What a nanobody needs to hold the FAD-binding domain of a flavin reductase

What chemical problem does this site pose? The target is the FAD-binding FR-type domain of a probable flavin reductase from Aliivibrio fischeri, an enzyme family that passes electrons to flavins. The site joins a helix to a neighboring strand. Greasy side chains lie on both, but the helix also carries a cluster of acidic ones, and the strand presents backbone as well as side chains. A binder has to bury the greasy parts without leaving the charged and polar parts unanswered. Every structure and every binding outcome described here comes from computation, and none has been measured.

The target's sequence is: MIVDGRVSKIVLASIKNNIYKVFITVNSPIKFIAGQFVMVTINGKKCPFSIANCPTKNHEIELHIGSSNKDCSLDIIEYFVDALVEEVAIELDAPHGNAWLR

The binder is a nanobody, whose three variable loops (CDR1 to CDR3) do most of the touching. The starting design is: QVQLVESGGGLVQAGGSLRLSCAASRRFFIIVFMAWFRQAPGKEREFVAKIRSYTGRTTYGDSVKGRFTISRDKGKNTVYLQMDSLKPEDTAVYYCAALGVLLVYEELDRTQYWGQGTQVTVSS

Modelled complex:
Amino acid sequence: MIVDGRVSKIVLASIKNNIYKVFITVNSPIKFIAGQFVMVTINGKKCPFSIANCPTKNHEIELHIGSSNKDCSLDIIEYFVDALVEEVAIELDAPHGNAWLR
Amino acid sequence: QVQLVESGGGLVQAGGSLRLSCAASRRFFIIVFMAWFRQAPGKEREFVAKIRSYTGRTTYGDSVKGRFTISRDKGKNTVYLQMDSLKPEDTAVYYCAALGVLLVYEELDRTQYWGQGTQVTVSS
Repeated sequence: MIVDGRVSKIVLASIKNNIYKVFITVNSPIKFIAGQFVMVTINGKKCPFSIANCPTKNHEIELHIGSSNKDCSLDIIEYFVDALVEEVAIELDAPHGNAWLR
Repeated sequence: QVQLVESGGGLVQAGGSLRLSCAASRRFFIIVFMAWFRQAPGKEREFVAKIRSYTGRTTYGDSVKGRFTISRDKGKNTVYLQMDSLKPEDTAVYYCAALGVLLVYEELDRTQYWGQGTQVTVSS
């Protein structure tokens, strides 16, 4: 399901590990269960992100961006920072994955 | 703090080319866009070119369209200005500028930084 969202907040969660929390307010509630993920298109590439917040908060999506300092990490954080600063909508393809998979 | 360092300026004959570069430090500073401005003696600072970090979208001032090209090297956090078909009217001090977000604090800190400038002189 394609849902529009707006980045509301970005927080540096770990300086040592370069982990960021990205908070996204969605225009339509996303019904998901723990362990499911969203797909976001970044630089023409579909990127999966685990949904980090509780399913009962289905109007806000929390993503954790954690990675090494490789170019891929730069593209991801630049995308979300650009979206926050420019106040542009982002497309979320959600939910994906099956919490029943072994 | 972010430091912007320009290089590549100099003296060139009309019709020639120069390539300017600007390197930015980025300790927890995520660049949203980088730009080039120029100022000739006795004139106001003029927009030359802008590149948006994520999208790569470029915008040019009317006086340089088709002659100048802005580009970016993500690996080095460096922006370039390729200046072709140079004219005496392009003589100016060229300044690099960056707008970004510092992510070390929980609050967004939108900050704009300017370089010291590099002289470009185009002789006829």

How does the starting design meet the site? Residues are numbered sequentially along each chain. In the model, the binder's Ile30 and Val32 in CDR1 and Val101, Leu103 and Leu108 in CDR3 cover greasy target residues such as Ile10, Val81 and Val85. The binder's Arg52 in CDR2 pairs with the target's Asp82, and its framework Arg72 with the target's Glu78.

What if a greasy CDR1 residue is trimmed? The first mutant carries V32A, at a position where Val32 rests against the target's Val85. By the model, it is about as likely to bind as the working design, which stays unchanged. Ala32 still touches Val85, although the pose shifts and several CDR3 contacts rearrange. Alanine is smaller but still nonpolar, which probably suits this spot well enough.

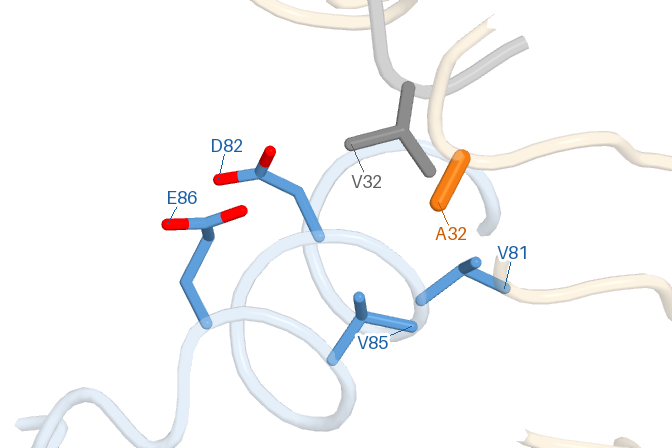
Close-up of V32A with the target's Val81, Asp82, Val85 and Glu86; the old side chain is gray, the new one orange and the target's residues blue. The close-ups each come from a single predicted structure, whose polar contacts are dashed; some don't hold up in repeat predictions, and the text doesn't count them.

Could a positive charge in CDR1 exploit the acidic helix? The swap is I30K, replacing an isoleucine that lies against the target's Glu78 and Val81. This mutant is a poorer predicted binder, and the swap is dropped. The model finds no placement for it that can be trusted, so no new contacts can be read. The likely cost is the loss of a greasy side chain beside Val81, which a possible attraction to Glu78 does not repay.

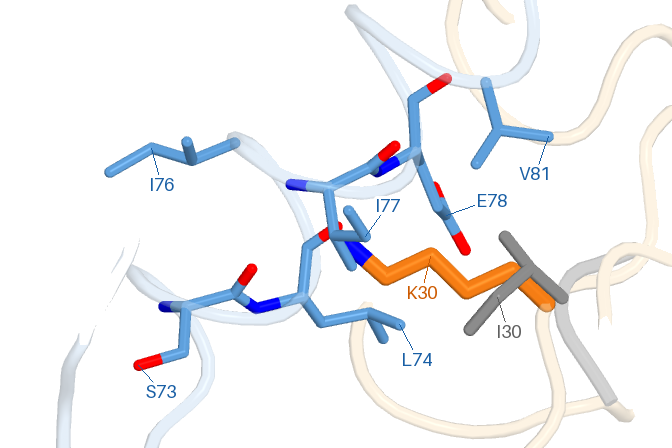
Close-up of I30K, laid onto the earlier design's pose, with the target's Ser73, Leu74, Ile76, Ile77, Glu78 and Val81.

Would the same charge do more in CDR2? S53K replaces a small serine that only grazes the target's Glu78. Predicted affinity holds about steady, and the working design stays as it is. Lys53 does form a salt bridge with Glu78, but the binder's Arg72 gives up its own bridge to that same residue. One charge pair seems to have been traded for another.

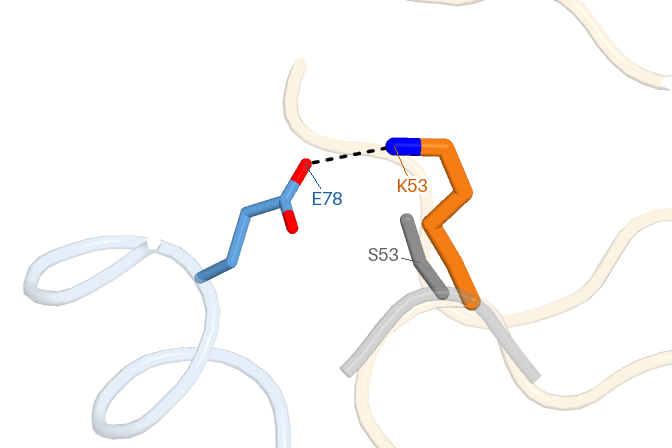
Close-up of S53K with the target's Glu78.

What does a polar residue do in the middle of CDR3? V104T replaces a valine that has no lasting contact with the target. The mutant is a better predicted binder, so Thr104 joins the working design. The backbone at 104 now hydrogen-bonds with the backbone of the target's Leu12. Elsewhere, the binder's Arg27 bonds to Asn18, Phe28 reaches Tyr20 and Tyr54 reaches Asn43. None of these contacts is made by the threonine side chain, so they do not show directly why it helps.

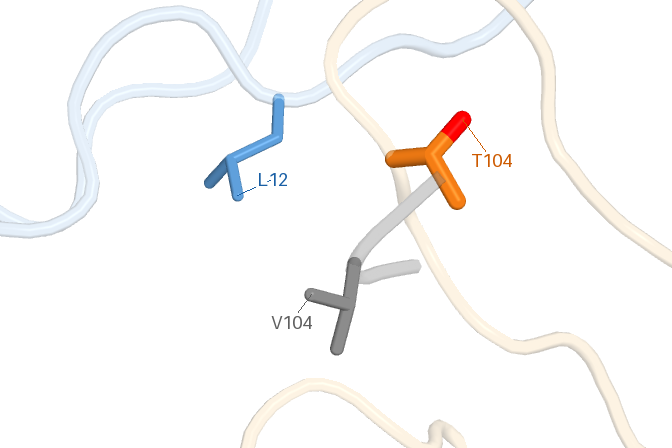
Close-up of V104T with the target's Leu12.

Does position 30 need bulk, or only a nonpolar side chain? I30A keeps the residue nonpolar but makes it much smaller, where Ile30 now covers parts of the target's Ile77, Glu78 and Val81. Predicted affinity decreases sharply, and Ile30 is kept. Again the model cannot settle on a dependable pose. Since lysine and alanine both fail to replace it, the position probably calls for a side chain that is both greasy and large.

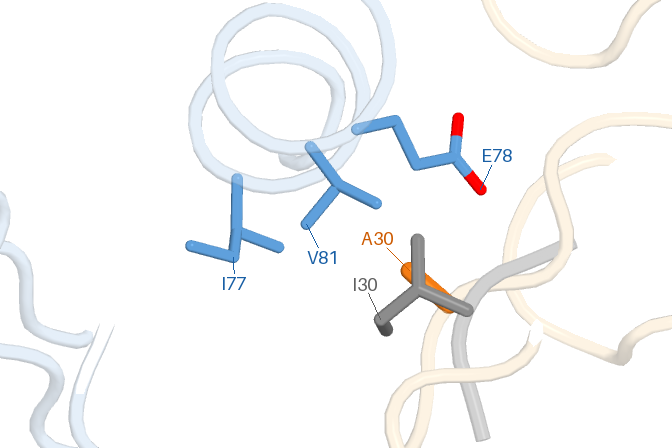
Close-up of I30A with the target's Ile77, Glu78 and Val81.

Can a long, uncharged side chain stand in for arginine? The next swap is R27M, in CDR1, where the Arg27 side chain hydrogen-bonds to the backbone of the target's Ile15 and also bonds to Asn18. The mutant is far less likely to bind, by the model, and is set aside. Its pose is too uncertain to interpret. Methionine is long enough to reach out, but it lacks arginine's charge and its capacity for hydrogen bonds, a plausible reason for the drop.

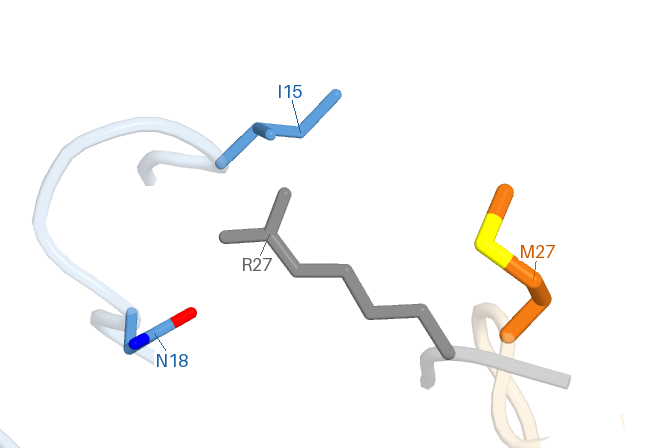
Close-up of R27M, laid onto the earlier design's pose, with the target's Ile15 and Asn18.

How much does the arginine facing the acidic helix matter? R52G removes the whole side chain of a residue that forms a salt bridge with the target's Asp82 and lies along Glu86. This mutant is a poorer predicted binder, and Arg52 stays. Gly52 has no lasting contact, and Arg27 also loses its bonds to Ile15 and Asn18. The binder's Leu103 gains Val81, but that does not make up the difference. Leaving Asp82 without a partner is the probable cost.

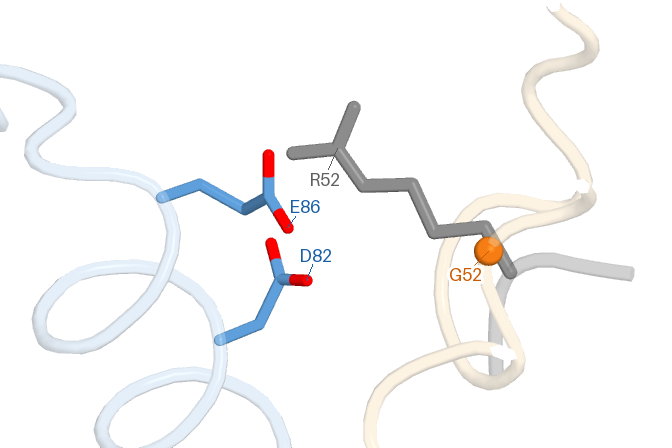
Close-up of R52G with the target's Asp82 and Glu86.

What if two aromatic residues are replaced together? This mutant combines F28L and Y105R. Phe28 covers the target's Leu12, Ile15 and Tyr20, while Tyr105 lies on Leu12, Ala13 and Ile15 and its side chain hydrogen-bonds to the backbone of Ile15. Predicted affinity decreases, and neither swap is kept. Both new residues merely graze the strand, and Arg27 loses its hydrogen bonds. Lost aromatic surface may be to blame, but the pair cannot be separated here.

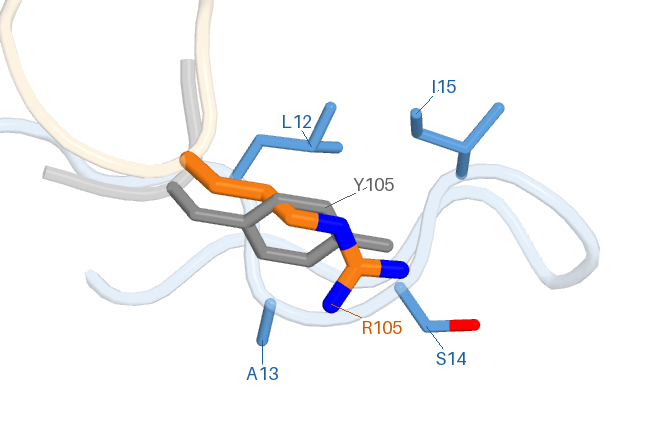
Close-up of Y105R with the target's Leu12, Ala13, Ser14 and Ile15.

Would an aromatic residue that can hydrogen-bond serve at position 27? R27Y puts that to the test against the same Arg27 bonds, to the backbone of the target's Ile15 and to Asn18. The result is a much poorer predicted binder, so the arginine remains. No reliable pose emerges. Tyrosine can form hydrogen bonds, but like methionine it has no positive charge, which may be what the two failures share.

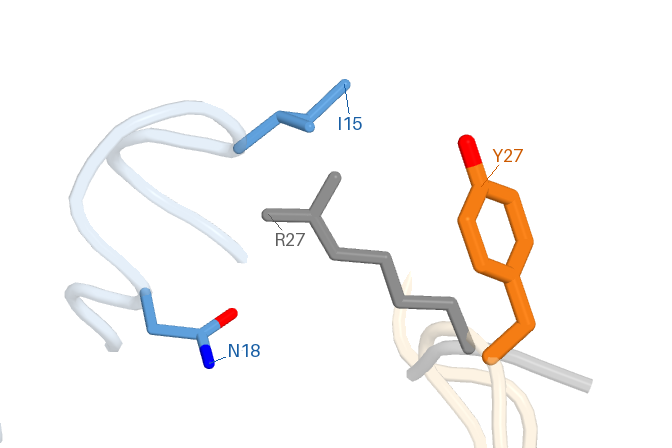
Close-up of R27Y with the target's Ile15 and Asn18.

Is a large aromatic residue needed in CDR2? This mutant pairs Y54V with E107G. Tyr54 spreads over the target's Ile42, Asn43, Asp75, Glu78, Tyr79 and Asp82 and bonds to the backbone of Asn43; Glu107 only skims Val11. By the model, the mutant is more likely to bind, and both swaps enter the working design. Val54 keeps Glu78, Tyr79 and Asp82, while Gly107 still just skims the strand. The binder's Arg26 now pairs with Glu78 and Lys50 with Glu86, although Arg27 loses its bonds. The new charge pairs may outweigh what is lost, but the credit cannot be divided between the swaps.

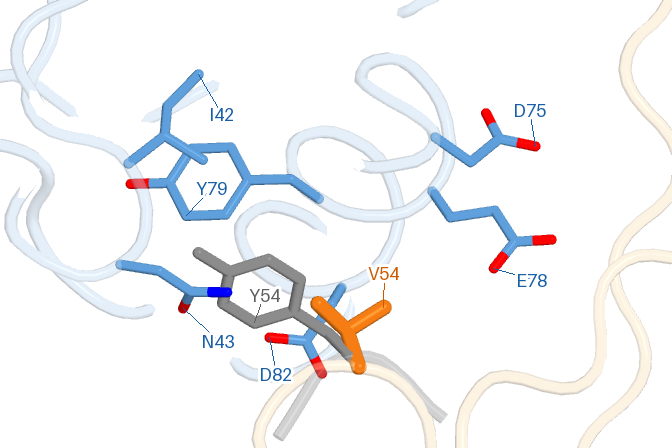
Close-up of Y54V with the target's Ile42, Asn43, Asp75, Glu78, Tyr79 and Asp82.

Does the shape of a greasy CDR3 side chain matter? L103I exchanges two side chains of equal size but different branching, at a point where Leu103 touches the target's Ile10, Tyr20, Ile77 and Val81. Predicted affinity increases, and Ile103 is carried forward. It keeps all of those neighbors and adds Val11 and Leu12. The altered shape probably fits this greasy pocket more fully.

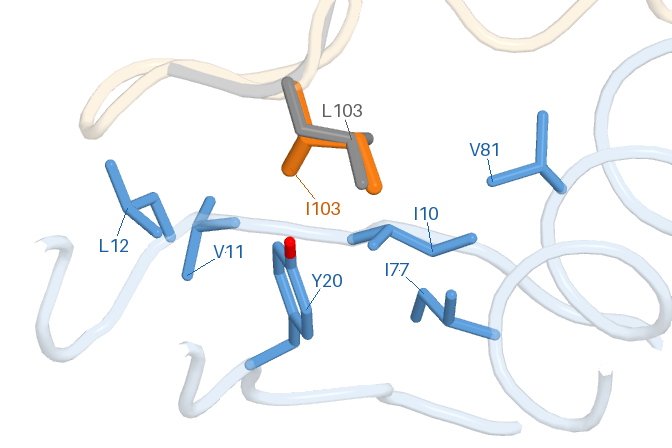
Close-up of L103I with the target's Ile10, Val11, Leu12, Tyr20, Ile77 and Val81.

Can an acidic residue take the place of Tyr105? In the working design this tyrosine lies against the target's Leu12 and Ala13, and the swap is Y105E. The mutant ranks level with its parent as a predicted binder, so nothing changes. Glu105 still rests on Leu12. Retaining that contact may be enough, since the tyrosine now has little else to lose.

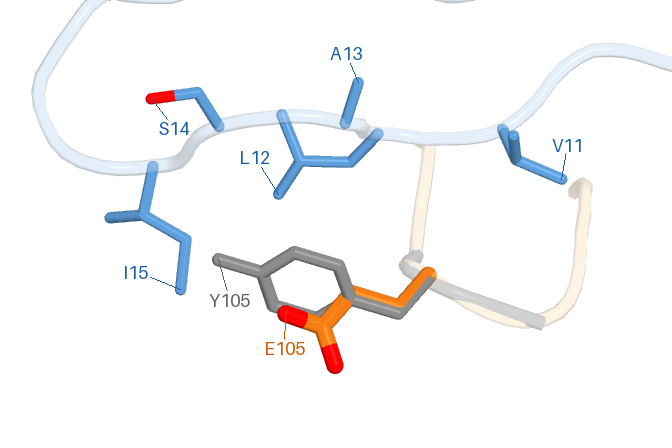
Close-up of Y105E with the target's Val11, Leu12, Ala13, Ser14 and Ile15.

What about shortening the greasy residue near the end of CDR3? L108V acts where Leu108 touches the target's Ile10, Val81 and Leu84. Predicted affinity barely moves, and Leu108 stays. Val108 keeps only Leu84, but the binder's Leu99 and Arg110 both pick up Val85. These gains may offset the smaller side chain's losses.

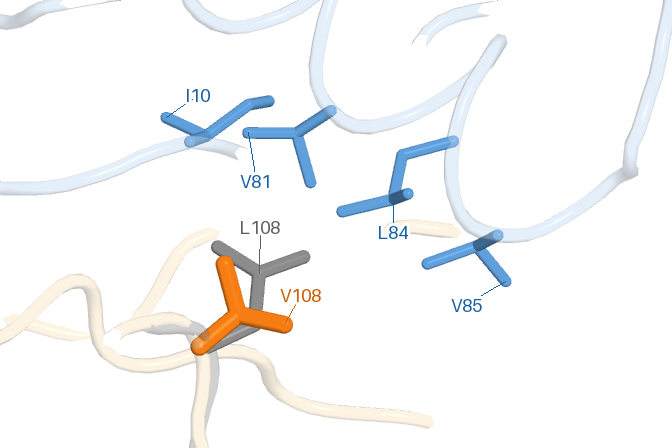
Close-up of L108V with the target's Ile10, Val81, Leu84 and Val85.

Could a big aromatic at position 53 find something to hold? S53W replaces a serine that now has no lasting contact. As a predicted binder, the mutant is neither clearly better nor clearly poorer, and it is not adopted. Trp53 finds no lasting contact either, and Arg26 loses its bridge to Glu78. Size alone seems of little use where there is no surface within reach.

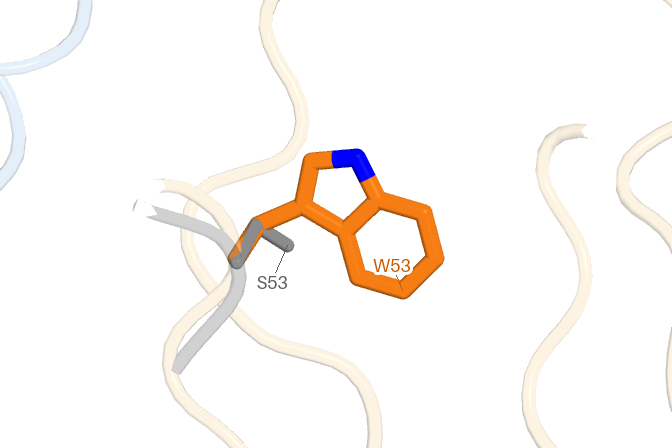
Close-up of S53W, with no target residue near enough to be drawn.

Does a greasier residue help next door? T55I changes a threonine that just grazes the target's Asp82. The model sees no real difference in binding, and Thr55 is retained. Ile55 grazes Tyr79 as well as Asp82, probably too lightly to count for much.

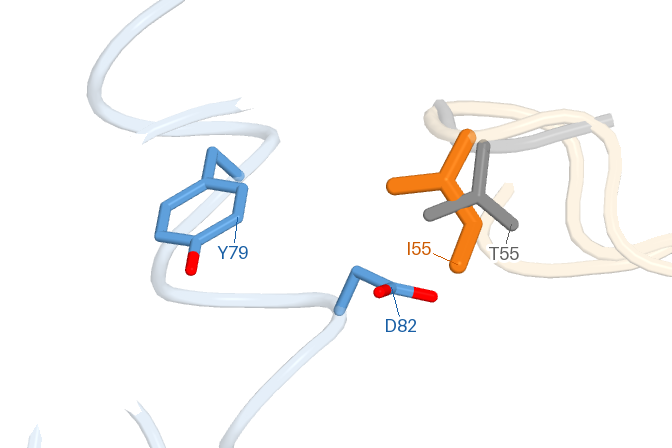
Close-up of T55I with the target's Tyr79 and Asp82.

Can position 54 shrink further? V54A trims the valine that touches the target's Glu78, Tyr79 and Asp82. Predicted affinity is essentially unchanged, and Val54 remains. Ala54 loses Tyr79 but keeps the two acidic neighbors, and its backbone hydrogen-bonds to Asn43. That bond may compensate for the smaller side chain.

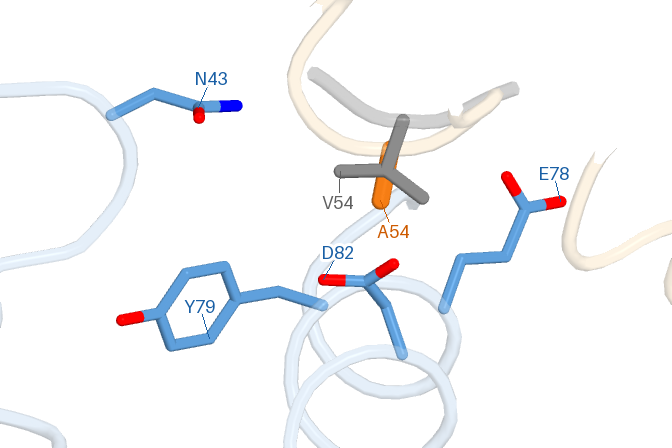
Close-up of V54A with the target's Asn43, Glu78, Tyr79 and Asp82.

What if position 54 becomes basic while position 104 becomes aromatic? The mutant joins V54K to T104Y, starting from Val54 on Glu78, Tyr79 and Asp82, and Thr104 with its backbone bond to Leu12. It is less likely to bind, by the model, and both swaps are dropped. Lys54 does pair with Asp82, Tyr104 keeps the backbone bond, and Arg27 regains its bonds to Ile15 and Asn18. Yet Arg26 and Lys50 lose their acidic partners. The added lysine may disturb the existing charge pairs, but the share of each swap is unknown.

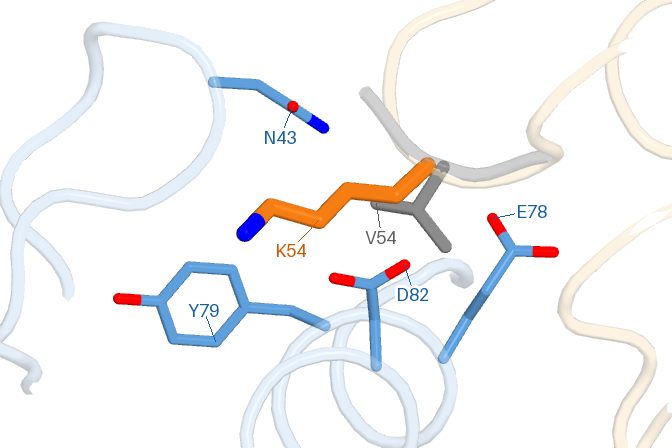
Close-up of V54K with the target's Asn43, Glu78, Tyr79 and Asp82.

Does threonine still matter at 104 in this changed setting? T104V puts valine back where the backbone bonds to the target's Leu12. The mutant is a poorer predicted binder, and Thr104 stays. The backbone bond survives, so its loss cannot be the reason. Arg26 loses its bridge to Glu78, but S53W loses that bridge too without a clear penalty. The contacts leave the preference for threonine unexplained.

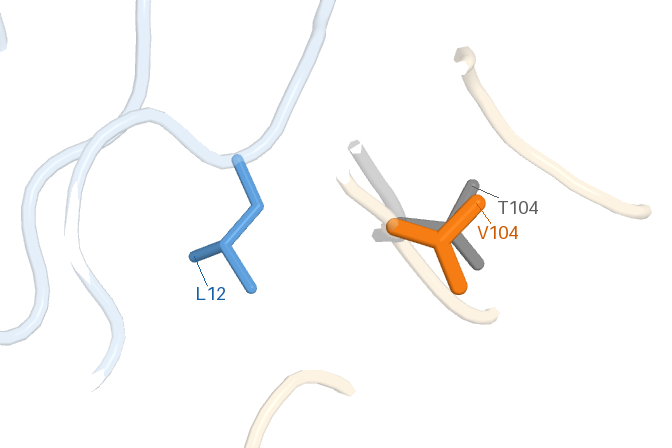
Close-up of T104V with the target's Leu12.

Which design is the best overall? It is the one reached with L103I, which also carries V104T, Y54V and E107G. The model rates it a far better predicted binder than the start. Its sequence is: QVQLVESGGGLVQAGGSLRLSCAASRRFFIIVFMAWFRQAPGKEREFVAKIRSVTGRTTYGDSVKGRFTISRDKGKNTVYLQMDSLKPEDTAVYYCAALGVLITYEGLDRTQYWGQGTQVTVSS

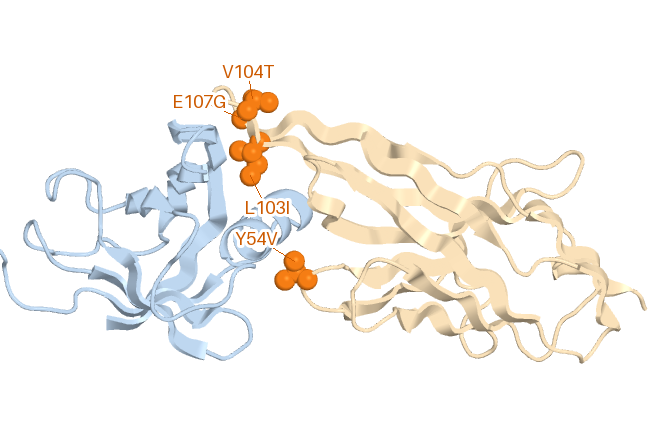
The whole final complex, with the target in pale blue, the binder in pale orange and the side chains that differ from the start as orange spheres.

What, then, does this target want from a binder? The predictions favor a large greasy residue at position 30, against the target's Glu78 and Val81, and isoleucine rather than leucine at 103, where it meets greasy residues of both strand and helix. They favor arginine at 52 to answer Asp82. At 104 they prefer threonine to valine in two different settings, for reasons the contacts do not reveal.

Where is there room, and where is there doubt? Positions 32 and 108 tolerate a smaller greasy residue, and 53 and 55 respond little to the swaps tried. Valine and alanine do equally well at 54, though valine's advantage over tyrosine was seen only alongside E107G. Position 105 accepts glutamate; arginine there was tried only with F28L, in a poorer mutant. Arginine at 27 far outperforms methionine and tyrosine, but both were tested before Tyr54 was replaced, and the final design no longer shows that arginine's bonds.

What is best avoided? The predictions speak against shrinking or charging position 30 and against stripping the charge from 52. They also give no reason to add positive charge simply because the helix is acidic: at 53 it brings no clear gain, and at 54, together with T104Y, it accompanies a loss. Basic residues seem most useful when each has an acidic partner and does not displace another.